The target is YCII-related domain-containing protein.

Target sequence: MEFDRFSVALLVLRDDAPELDEQAAGELQDAHMAHLASMHVSGAAVAGGPLRHGTFRGLTILTVDPDEARRLAEADPAVQAGRFRVEILPWMVPGGAMSFSNTFFPRSRADVS

Starting design, a 77-residue minibinder: SEFEKAKKEAKELLKKAEKLYKKYKKKGKKYKKVVGRLVVIIAILRFIINAPDEVIDDAIKLLGRFKKTLKELEKKL

Co-folded model of the target and the binder:
Amino acid sequence: MEFDRFSVALLVLRDDAPELDEQAAGELQDAHMAHLASMHVSGAAVAGGPLRHGTFRGLTILTVDPDEARRLAEADPAVQAGRFRVEILPWMVPGGAMSFSNTFFPRSRADVS
Amino acid sequence: SEFEKAKKEAKELLKKAEKLYKKYKKKGKKYKKVVGRLVVIIAILRFIINAPDEVIDDAIKLLGRFKKTLKELEKKL
Repeated sequence: MEFDRFSVALLVLRDDAPELDEQAAGELQDAHMAHLASMHVSGAAVAGGPLRHGTFRGLTILTVDPDEARRLAEADPAVQAGRFRVEILPWMVPGGAMSFSNTFFPRSRADVS
Repeated sequence: SEFEKAKKEAKELLKKAEKLYKKYKKKGKKYKKVVGRLVVIIAILRFIINAPDEVIDDAIKLLGRFKKTLKELEKKL
């Protein structure tokens, strides 16, 4: 049996995340969403979204190996600003068991309102 | 080009933001919110500078907002 391989990027809210007012948080969120969309357009990310959890705030499924997934996830402005740290989890599923729609990732908060 | 102009402006703003960050990061609790805001501005400017073609329009929009943001922050200091 053949397996499909993914890298799961988990965004973990840091204890020392910066205190942000509404404007700064919104601007960071817009940049974060643009980064996720860029990974999707390039083919590196195939799915993702927010998690409803106190500490685990985002999950992205990538088609690249774990080292490349970490490089891409670490380039996220929300990670660079110290809001999140990244966990990379290798993930395997039976070949062909999953398919991903060619649907658009939102690029900013305006895209989801 | 518009993209080349935007990247040049972002680099200039990044230099200003990094200068302010270095100046205020050691000044204690009074400036904690300012320092936090500067960390975010720096991260976003670096994103803009390195933006791949697929999101360059989004990066240009963010830059337009940050020209005013940094100027306003400087006035409060």

Every structure and every comparison here is computed, with variants ranked by how confidently a model predicts the interface; nothing is measured in the lab.

## Variant 1: K32R

The mutation K32R, on the binder's helix 2, is level by the score with the starting design, which remains the incumbent. Lys32 has no steady contact with the target. Arg32 makes only a light contact with the target's Glu19. The positive charge is kept, so the exchange probably changes little that matters to the interface.

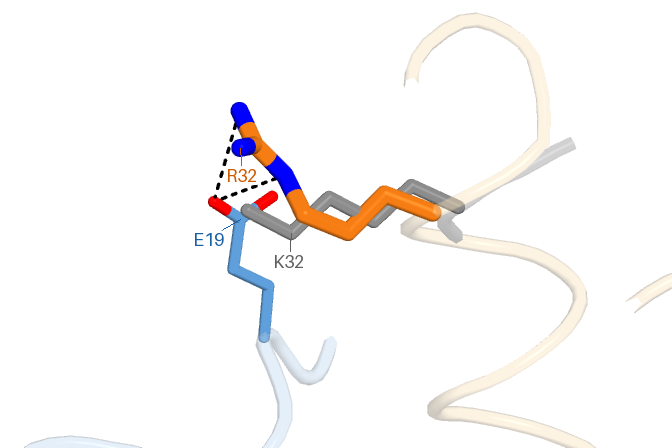
Close-up of K32R, with the old side chain in gray, the new one in orange and the target's Glu19 in blue. Only one of the repeated predictions is pictured each time, with dashes for its possible hydrogen bonds; the description keeps to bonds found in a majority of the models.

## Variant 2: R37Y

R37Y, also on helix 2, scores about the same as the incumbent, which stays in place. Arg37 lies against the target's Ala24 and forms a salt bridge with its Glu27. Tyr37 gives up that charge pairing but still covers Ala24 and adds contact with Leu20, while the binder's Val40 gains contact with Ala81. The new nonpolar contact may make up for the lost salt bridge.

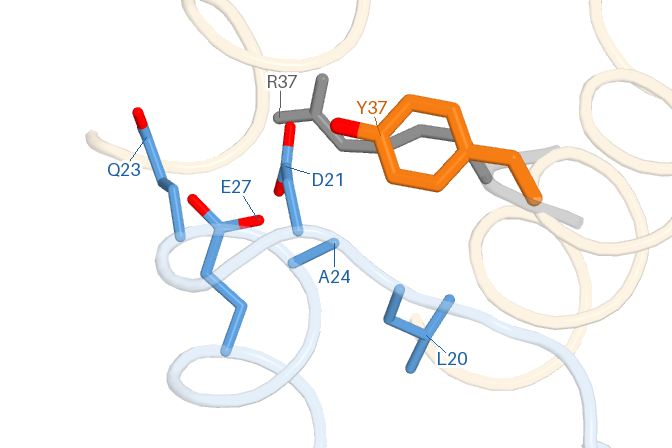
Close-up of R37Y with the target's Leu20, Asp21, Gln23, Ala24 and Glu27.

## Variant 3: K25E

K25E, on helix 1, makes no real difference by the score, and the incumbent is kept. The mutation reverses a charge, but neither Lys25 nor Glu25 has a steady contact with the target. With no partner nearby, the side chain's charge probably has little direct influence on binding in the model.

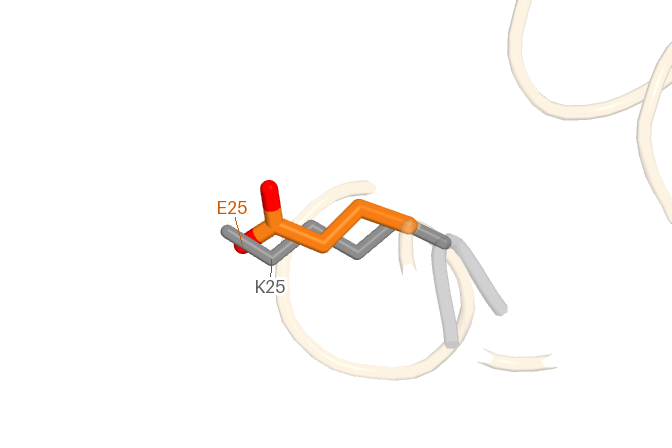
Close-up of K25E, where no target residue is close enough to be drawn.

## Variant 4: V40W

V40W, on helix 2, is far inferior by the score, so the incumbent is retained. Val40 is a compact side chain resting against the target's Leu20 and Leu28. Trp40 is much larger, and the model finds no reliable placement for it against the target. The likely reason is size: the space that holds valine seems unable to take tryptophan's bulk.

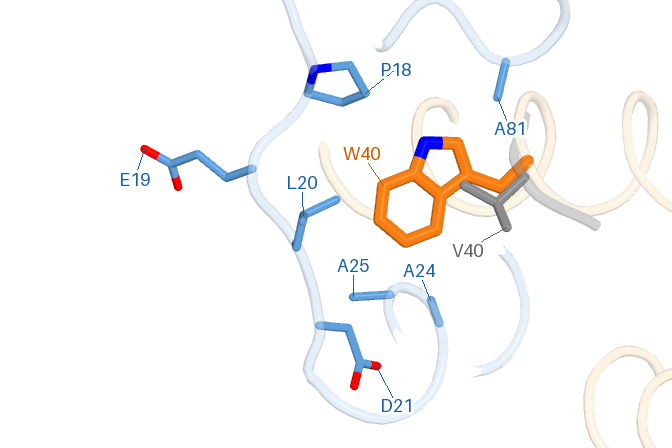
Close-up of V40W with the target's Pro18, Glu19, Leu20, Asp21, Ala24, Ala25 and Ala81.

## Variant 5: R37L

R37L returns to helix 2 and ranks on a par with the incumbent, which is unchanged. Arg37's salt bridge with the target's Glu27 disappears, and Leu37 makes only light contact with Leu20 and Ala24. Other binder residues shift as well: Leu62 now meets Glu27, while Ile44 loses Ala31 and Phe66 loses Glu27. These mixed changes do not single out a reason for the even result.

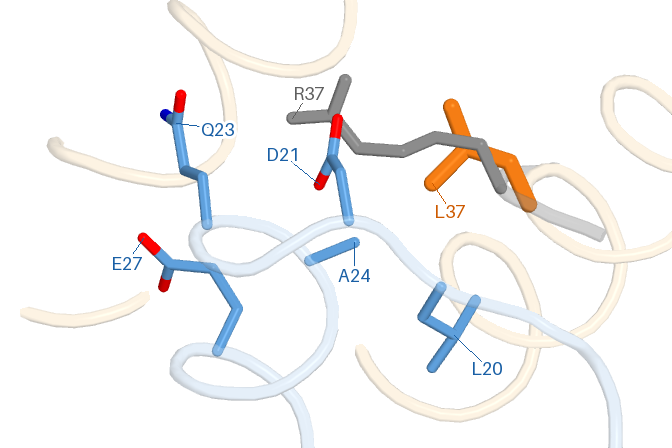
Close-up of R37L, made in the starting design, with the target's Leu20, Asp21, Gln23, Ala24 and Glu27.

## Variant 6: F47I

F47I, on helix 2, is neither superior nor inferior by the score, and the incumbent stands. Phe47 covers four target residues: Ala31, Ala34, His35 and Pro77. The smaller Ile47 keeps only Pro77. Elsewhere the binder's Lys33 gains contact with Glu19 and Arg65 gains a salt bridge with Glu27, but Arg37 loses its own salt bridge with Glu27, Ala43 loses Pro77 and Ile44 loses Leu28. Losing so much contact might be expected to cost more, and the contacts do not explain why it doesn't.

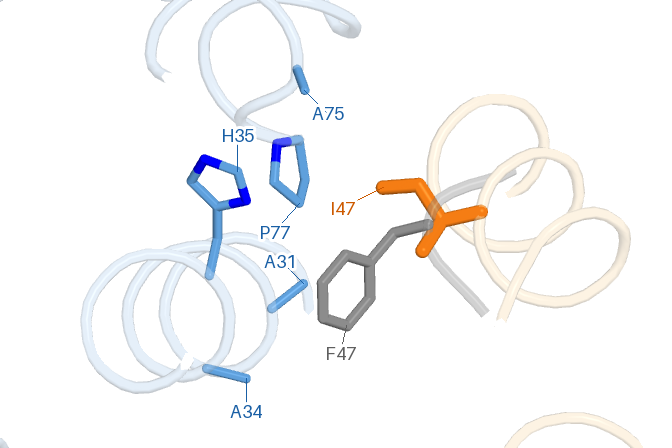
Close-up of F47I with the target's Ala31, Ala34, His35, Ala75 and Pro77.

## Variant 7: V39R

V39R, on helix 2, is superior by the score and becomes the new incumbent. Val39 only rests against the target's Ala81. Arg39 keeps that contact, and its side chain also hydrogen-bonds to the backbone of Ala81. The gain plausibly comes from this added polar contact, which a valine side chain cannot make.

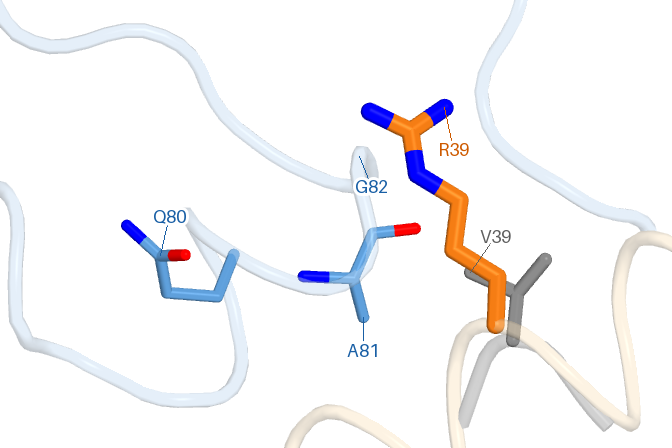
Close-up of V39R with the target's Gln80, Ala81 and Gly82.

## Variant 8: R39F

R39F changes the same helix 2 position in the new incumbent and is inferior by the score, so Arg39 is kept. Phe39 still lies against the target's Ala81, but the hydrogen bond to that residue's backbone is gone. The binder's Ala43 also loses its contact with Pro77. Phenylalanine has no polar group in its side chain to replace the hydrogen bond, which may account for the drop.

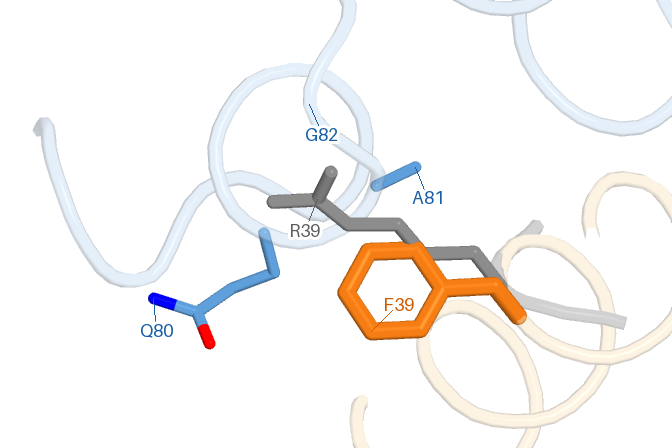
Close-up of R39F with the target's Gln80, Ala81 and Gly82.

## Variant 9: R37E

R37E, on helix 2, comes out even with the incumbent, which is not replaced. The mutation swaps a positive side chain for a negative one. Arg37's contact with the target's Ala24 and its salt bridge with Glu27 are lost, and Glu37 sits near Asp21, which carries the same charge. Meanwhile the binder's Lys76 forms a salt bridge with Asp21. That new pairing may offset some of the repulsion expected at position 37.

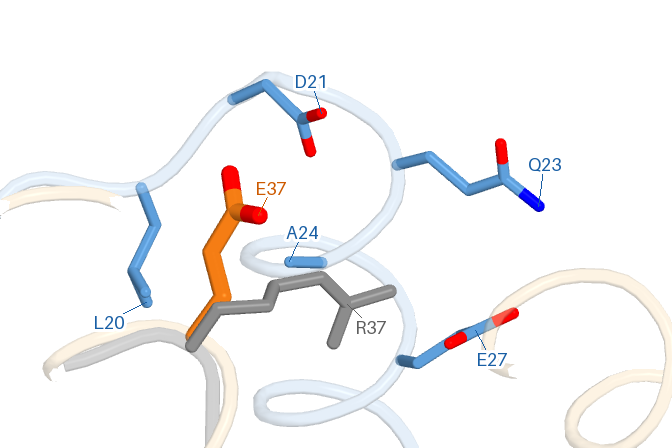
Close-up of R37E with the target's Leu20, Asp21, Gln23, Ala24 and Glu27.

## Variant 10: R65K

R65K, on helix 3, gives no clear change by the score, and the incumbent holds. Arg65 forms a salt bridge with the target's Asp30 while lying near Arg109, a residue of like charge. Lys65 touches Asp30 only lightly, and the binder's Asp58 gains contact with Arg107. Both side chains are positive, which may be why the model treats them alike.

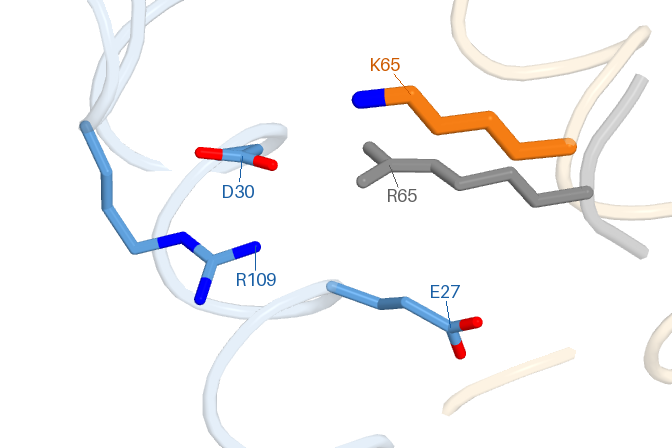
Close-up of R65K with the target's Glu27, Asp30 and Arg109.

## Variant 11: K33R

K33R, on helix 2, is matched with the incumbent by the score and is not carried forward. Lys33 and Arg33 both make slight contact with the target's Glu19. The charge is the same and so is the neighbor, so an even result is unsurprising.

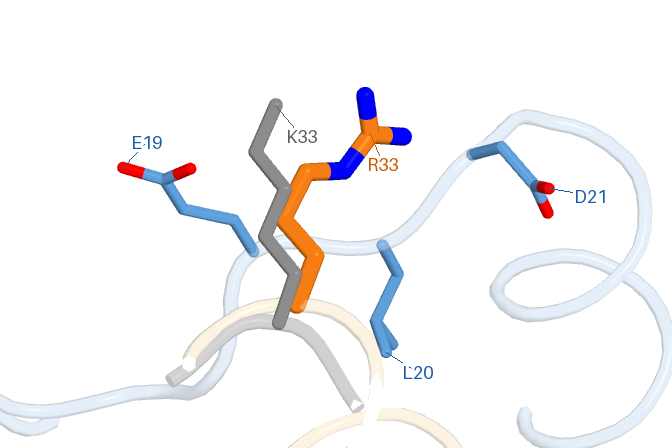
Close-up of K33R with the target's Glu19, Leu20 and Asp21.

## Variant 12: V40A

V40A, on helix 2, is superior by the score and becomes the incumbent, now carrying V39R/V40A. Val40 touches the target's Leu20 and Leu28, whereas Ala40 keeps only Leu20. The binder's Arg37 also moves its salt bridge from Glu27 to Asp21. Since the smaller side chain improves the score despite making fewer contacts, space at this position is probably tight, which also fits the result for tryptophan.

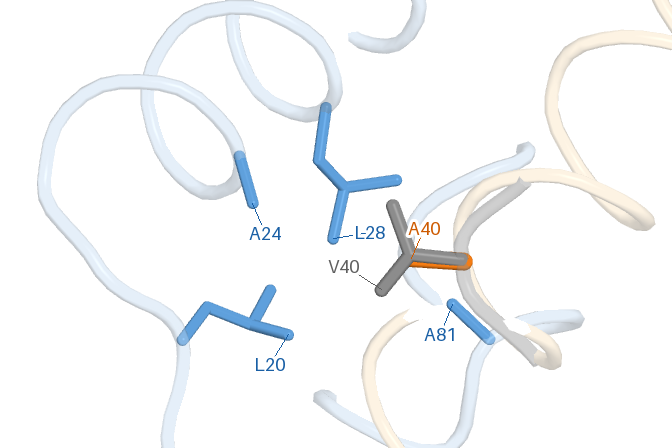
Close-up of V40A with the target's Leu20, Ala24, Leu28 and Ala81.

## Variant 13: R37L

R37L, tried again on helix 2 but now beside Arg39 and Ala40, is once more level by the score, and the incumbent keeps Arg37. This time the arginine gives up a salt bridge with the target's Asp21 as well as its contact with Ala24. Leu37 lightly touches Leu20 and Ala24. The interface seems able to do without this salt bridge, at least in the model.

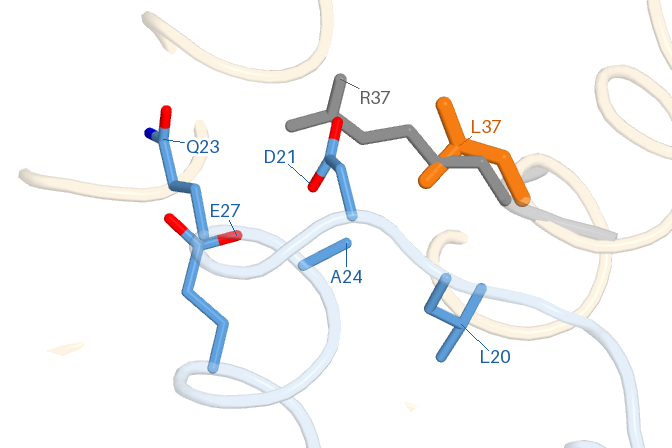
Close-up of R37L, made beside Arg39 and Ala40, with the target's Leu20, Asp21, Gln23, Ala24 and Glu27.

## Variant 14: L62N

L62N, on helix 3, is superior by the score and becomes the incumbent, which now carries V39R/V40A/L62N. Leu62 rests on the target's Ala31, while Asn62 lies against Glu27. Other binder contacts rearrange: Lys33 pairs with Glu19, Arg37 switches from Asp21 to Glu27, and Pro52 meets Ser38, but Asp58 loses its salt bridge with Arg107 and Arg65 loses the one with Asp30. A polar side chain may suit the charged Glu27 better than leucine does, though the wider rearrangement leaves the cause uncertain.

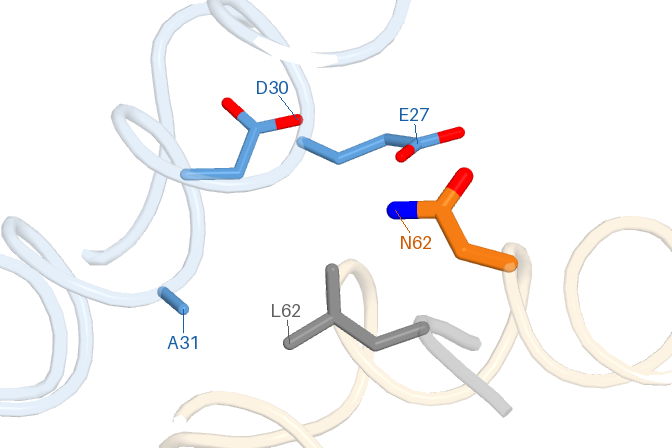
Close-up of L62N with the target's Glu27, Asp30 and Ala31.

## Variant 15: F66L

F66L, on helix 3, is equivalent to the incumbent by the score, so Phe66 stays. Phe66 and Leu66 both lie against the target's Glu27. Around them, the binder's Arg37 exchanges its contacts with Ala24 and Glu27 for a salt bridge with Asp21, Phe47 gains Ala31, and Asn62 hydrogen-bonds to Asp30. Both side chains at position 66 are nonpolar, and the aromatic ring does not appear essential.

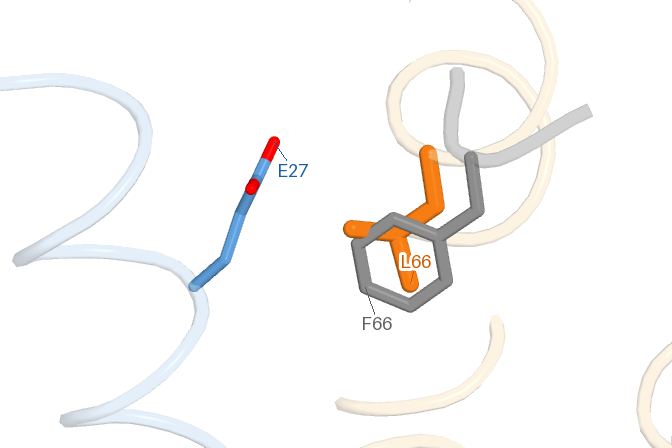
Close-up of F66L with the target's Glu27.

## Variant 16: G36S

G36S, on helix 2, leaves the score about where it was, and the incumbent is retained. Gly36 and Ser36 both make slight contact with the target's Pro18 and Leu20. The binder's Arg39 does lose its hydrogen bond to the backbone of Ala81, yet the ranking holds. That bond therefore may not be the whole story at position 39.

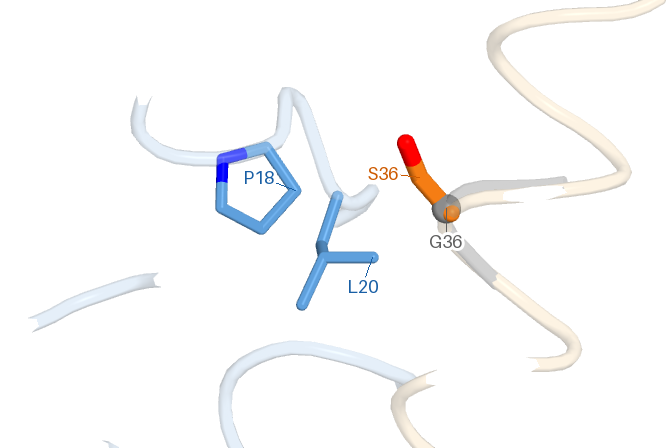
Close-up of G36S with the target's Pro18 and Leu20.

## Variant 17: F47Y

F47Y, on helix 2, is inferior by the score, and the incumbent keeps Phe47. Tyr47 still covers the target's Ala34, His35 and Pro77, and its side chain adds hydrogen bonds to the backbone of Ala34 and His35. Elsewhere the binder's Val55 gains contact with Ala34, but Pro52 loses Ser38 and Glu54 loses Val41. Perhaps the added polar hydroxyl sits poorly in largely nonpolar surroundings, but the contacts alone do not settle it.

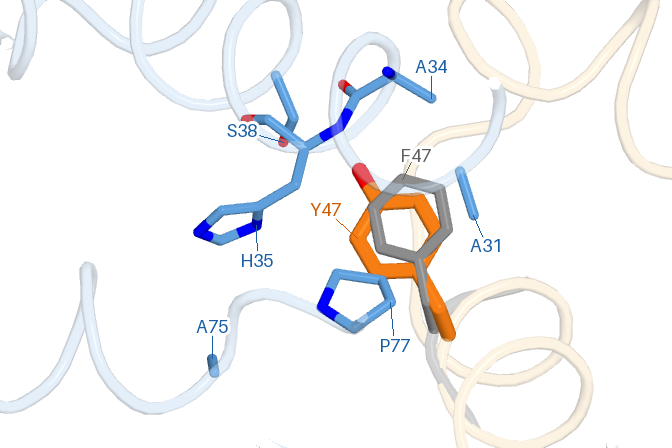
Close-up of F47Y with the target's Ala31, Ala34, His35, Ser38, Ala75 and Pro77.

## The final design

The best design overall carries V39R/V40A/L62N and is far superior to the starting design by the score. Its predicted interface is confident.

Final design: SEFEKAKKEAKELLKKAEKLYKKYKKKGKKYKKVVGRLRAIIAILRFIINAPDEVIDDAIKNLGRFKKTLKELEKKL

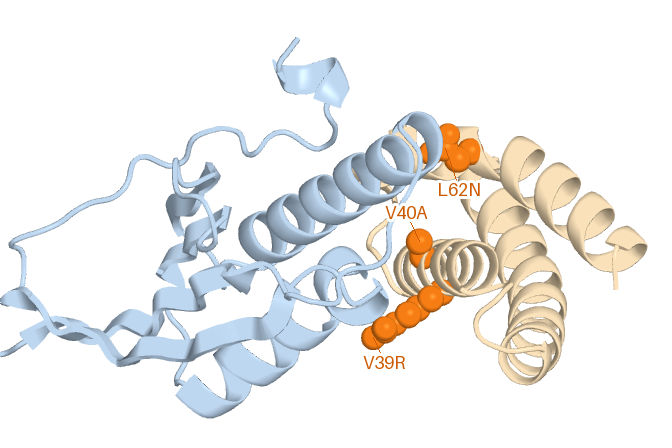
The whole final complex, with the target in pale blue, the binder in pale orange and the side chains that differ from the start as orange spheres.

## What this target wants from a binder

Helix 2 carries much of the predicted interface. At position 39, beside the target's Ala81, the predictions favor arginine over both valine and phenylalanine. A long side chain that can hydrogen-bond to the target's backbone is a sensible choice, although the score can hold without that bond.

At position 40, near Leu20, the need is for something small. Alanine is favored over valine, and tryptophan is the bulk to avoid. At position 47, against Ala34, His35 and Pro77, a nonpolar side chain is the safer choice: phenylalanine and isoleucine rank alike in the starting design, while tyrosine lowers the score in the later one.

On helix 3, position 62 favors polar asparagine over leucine near Glu27, though other contacts move with it. Position 66 accepts phenylalanine or leucine, and position 65 accepts arginine or lysine beside the target's acidic residues.

Position 37 is permissive: arginine, tyrosine, leucine and glutamate rank about equally in the designs where they are tried, so a salt bridge there is optional. Positions 25, 32, 33 and 36 also show little sensitivity to the mutations tried.

Ala43, Ile44 and the loop residues Pro52, Glu54 and Val55 also contact the target in the final model. None of them is varied here, so their importance remains open.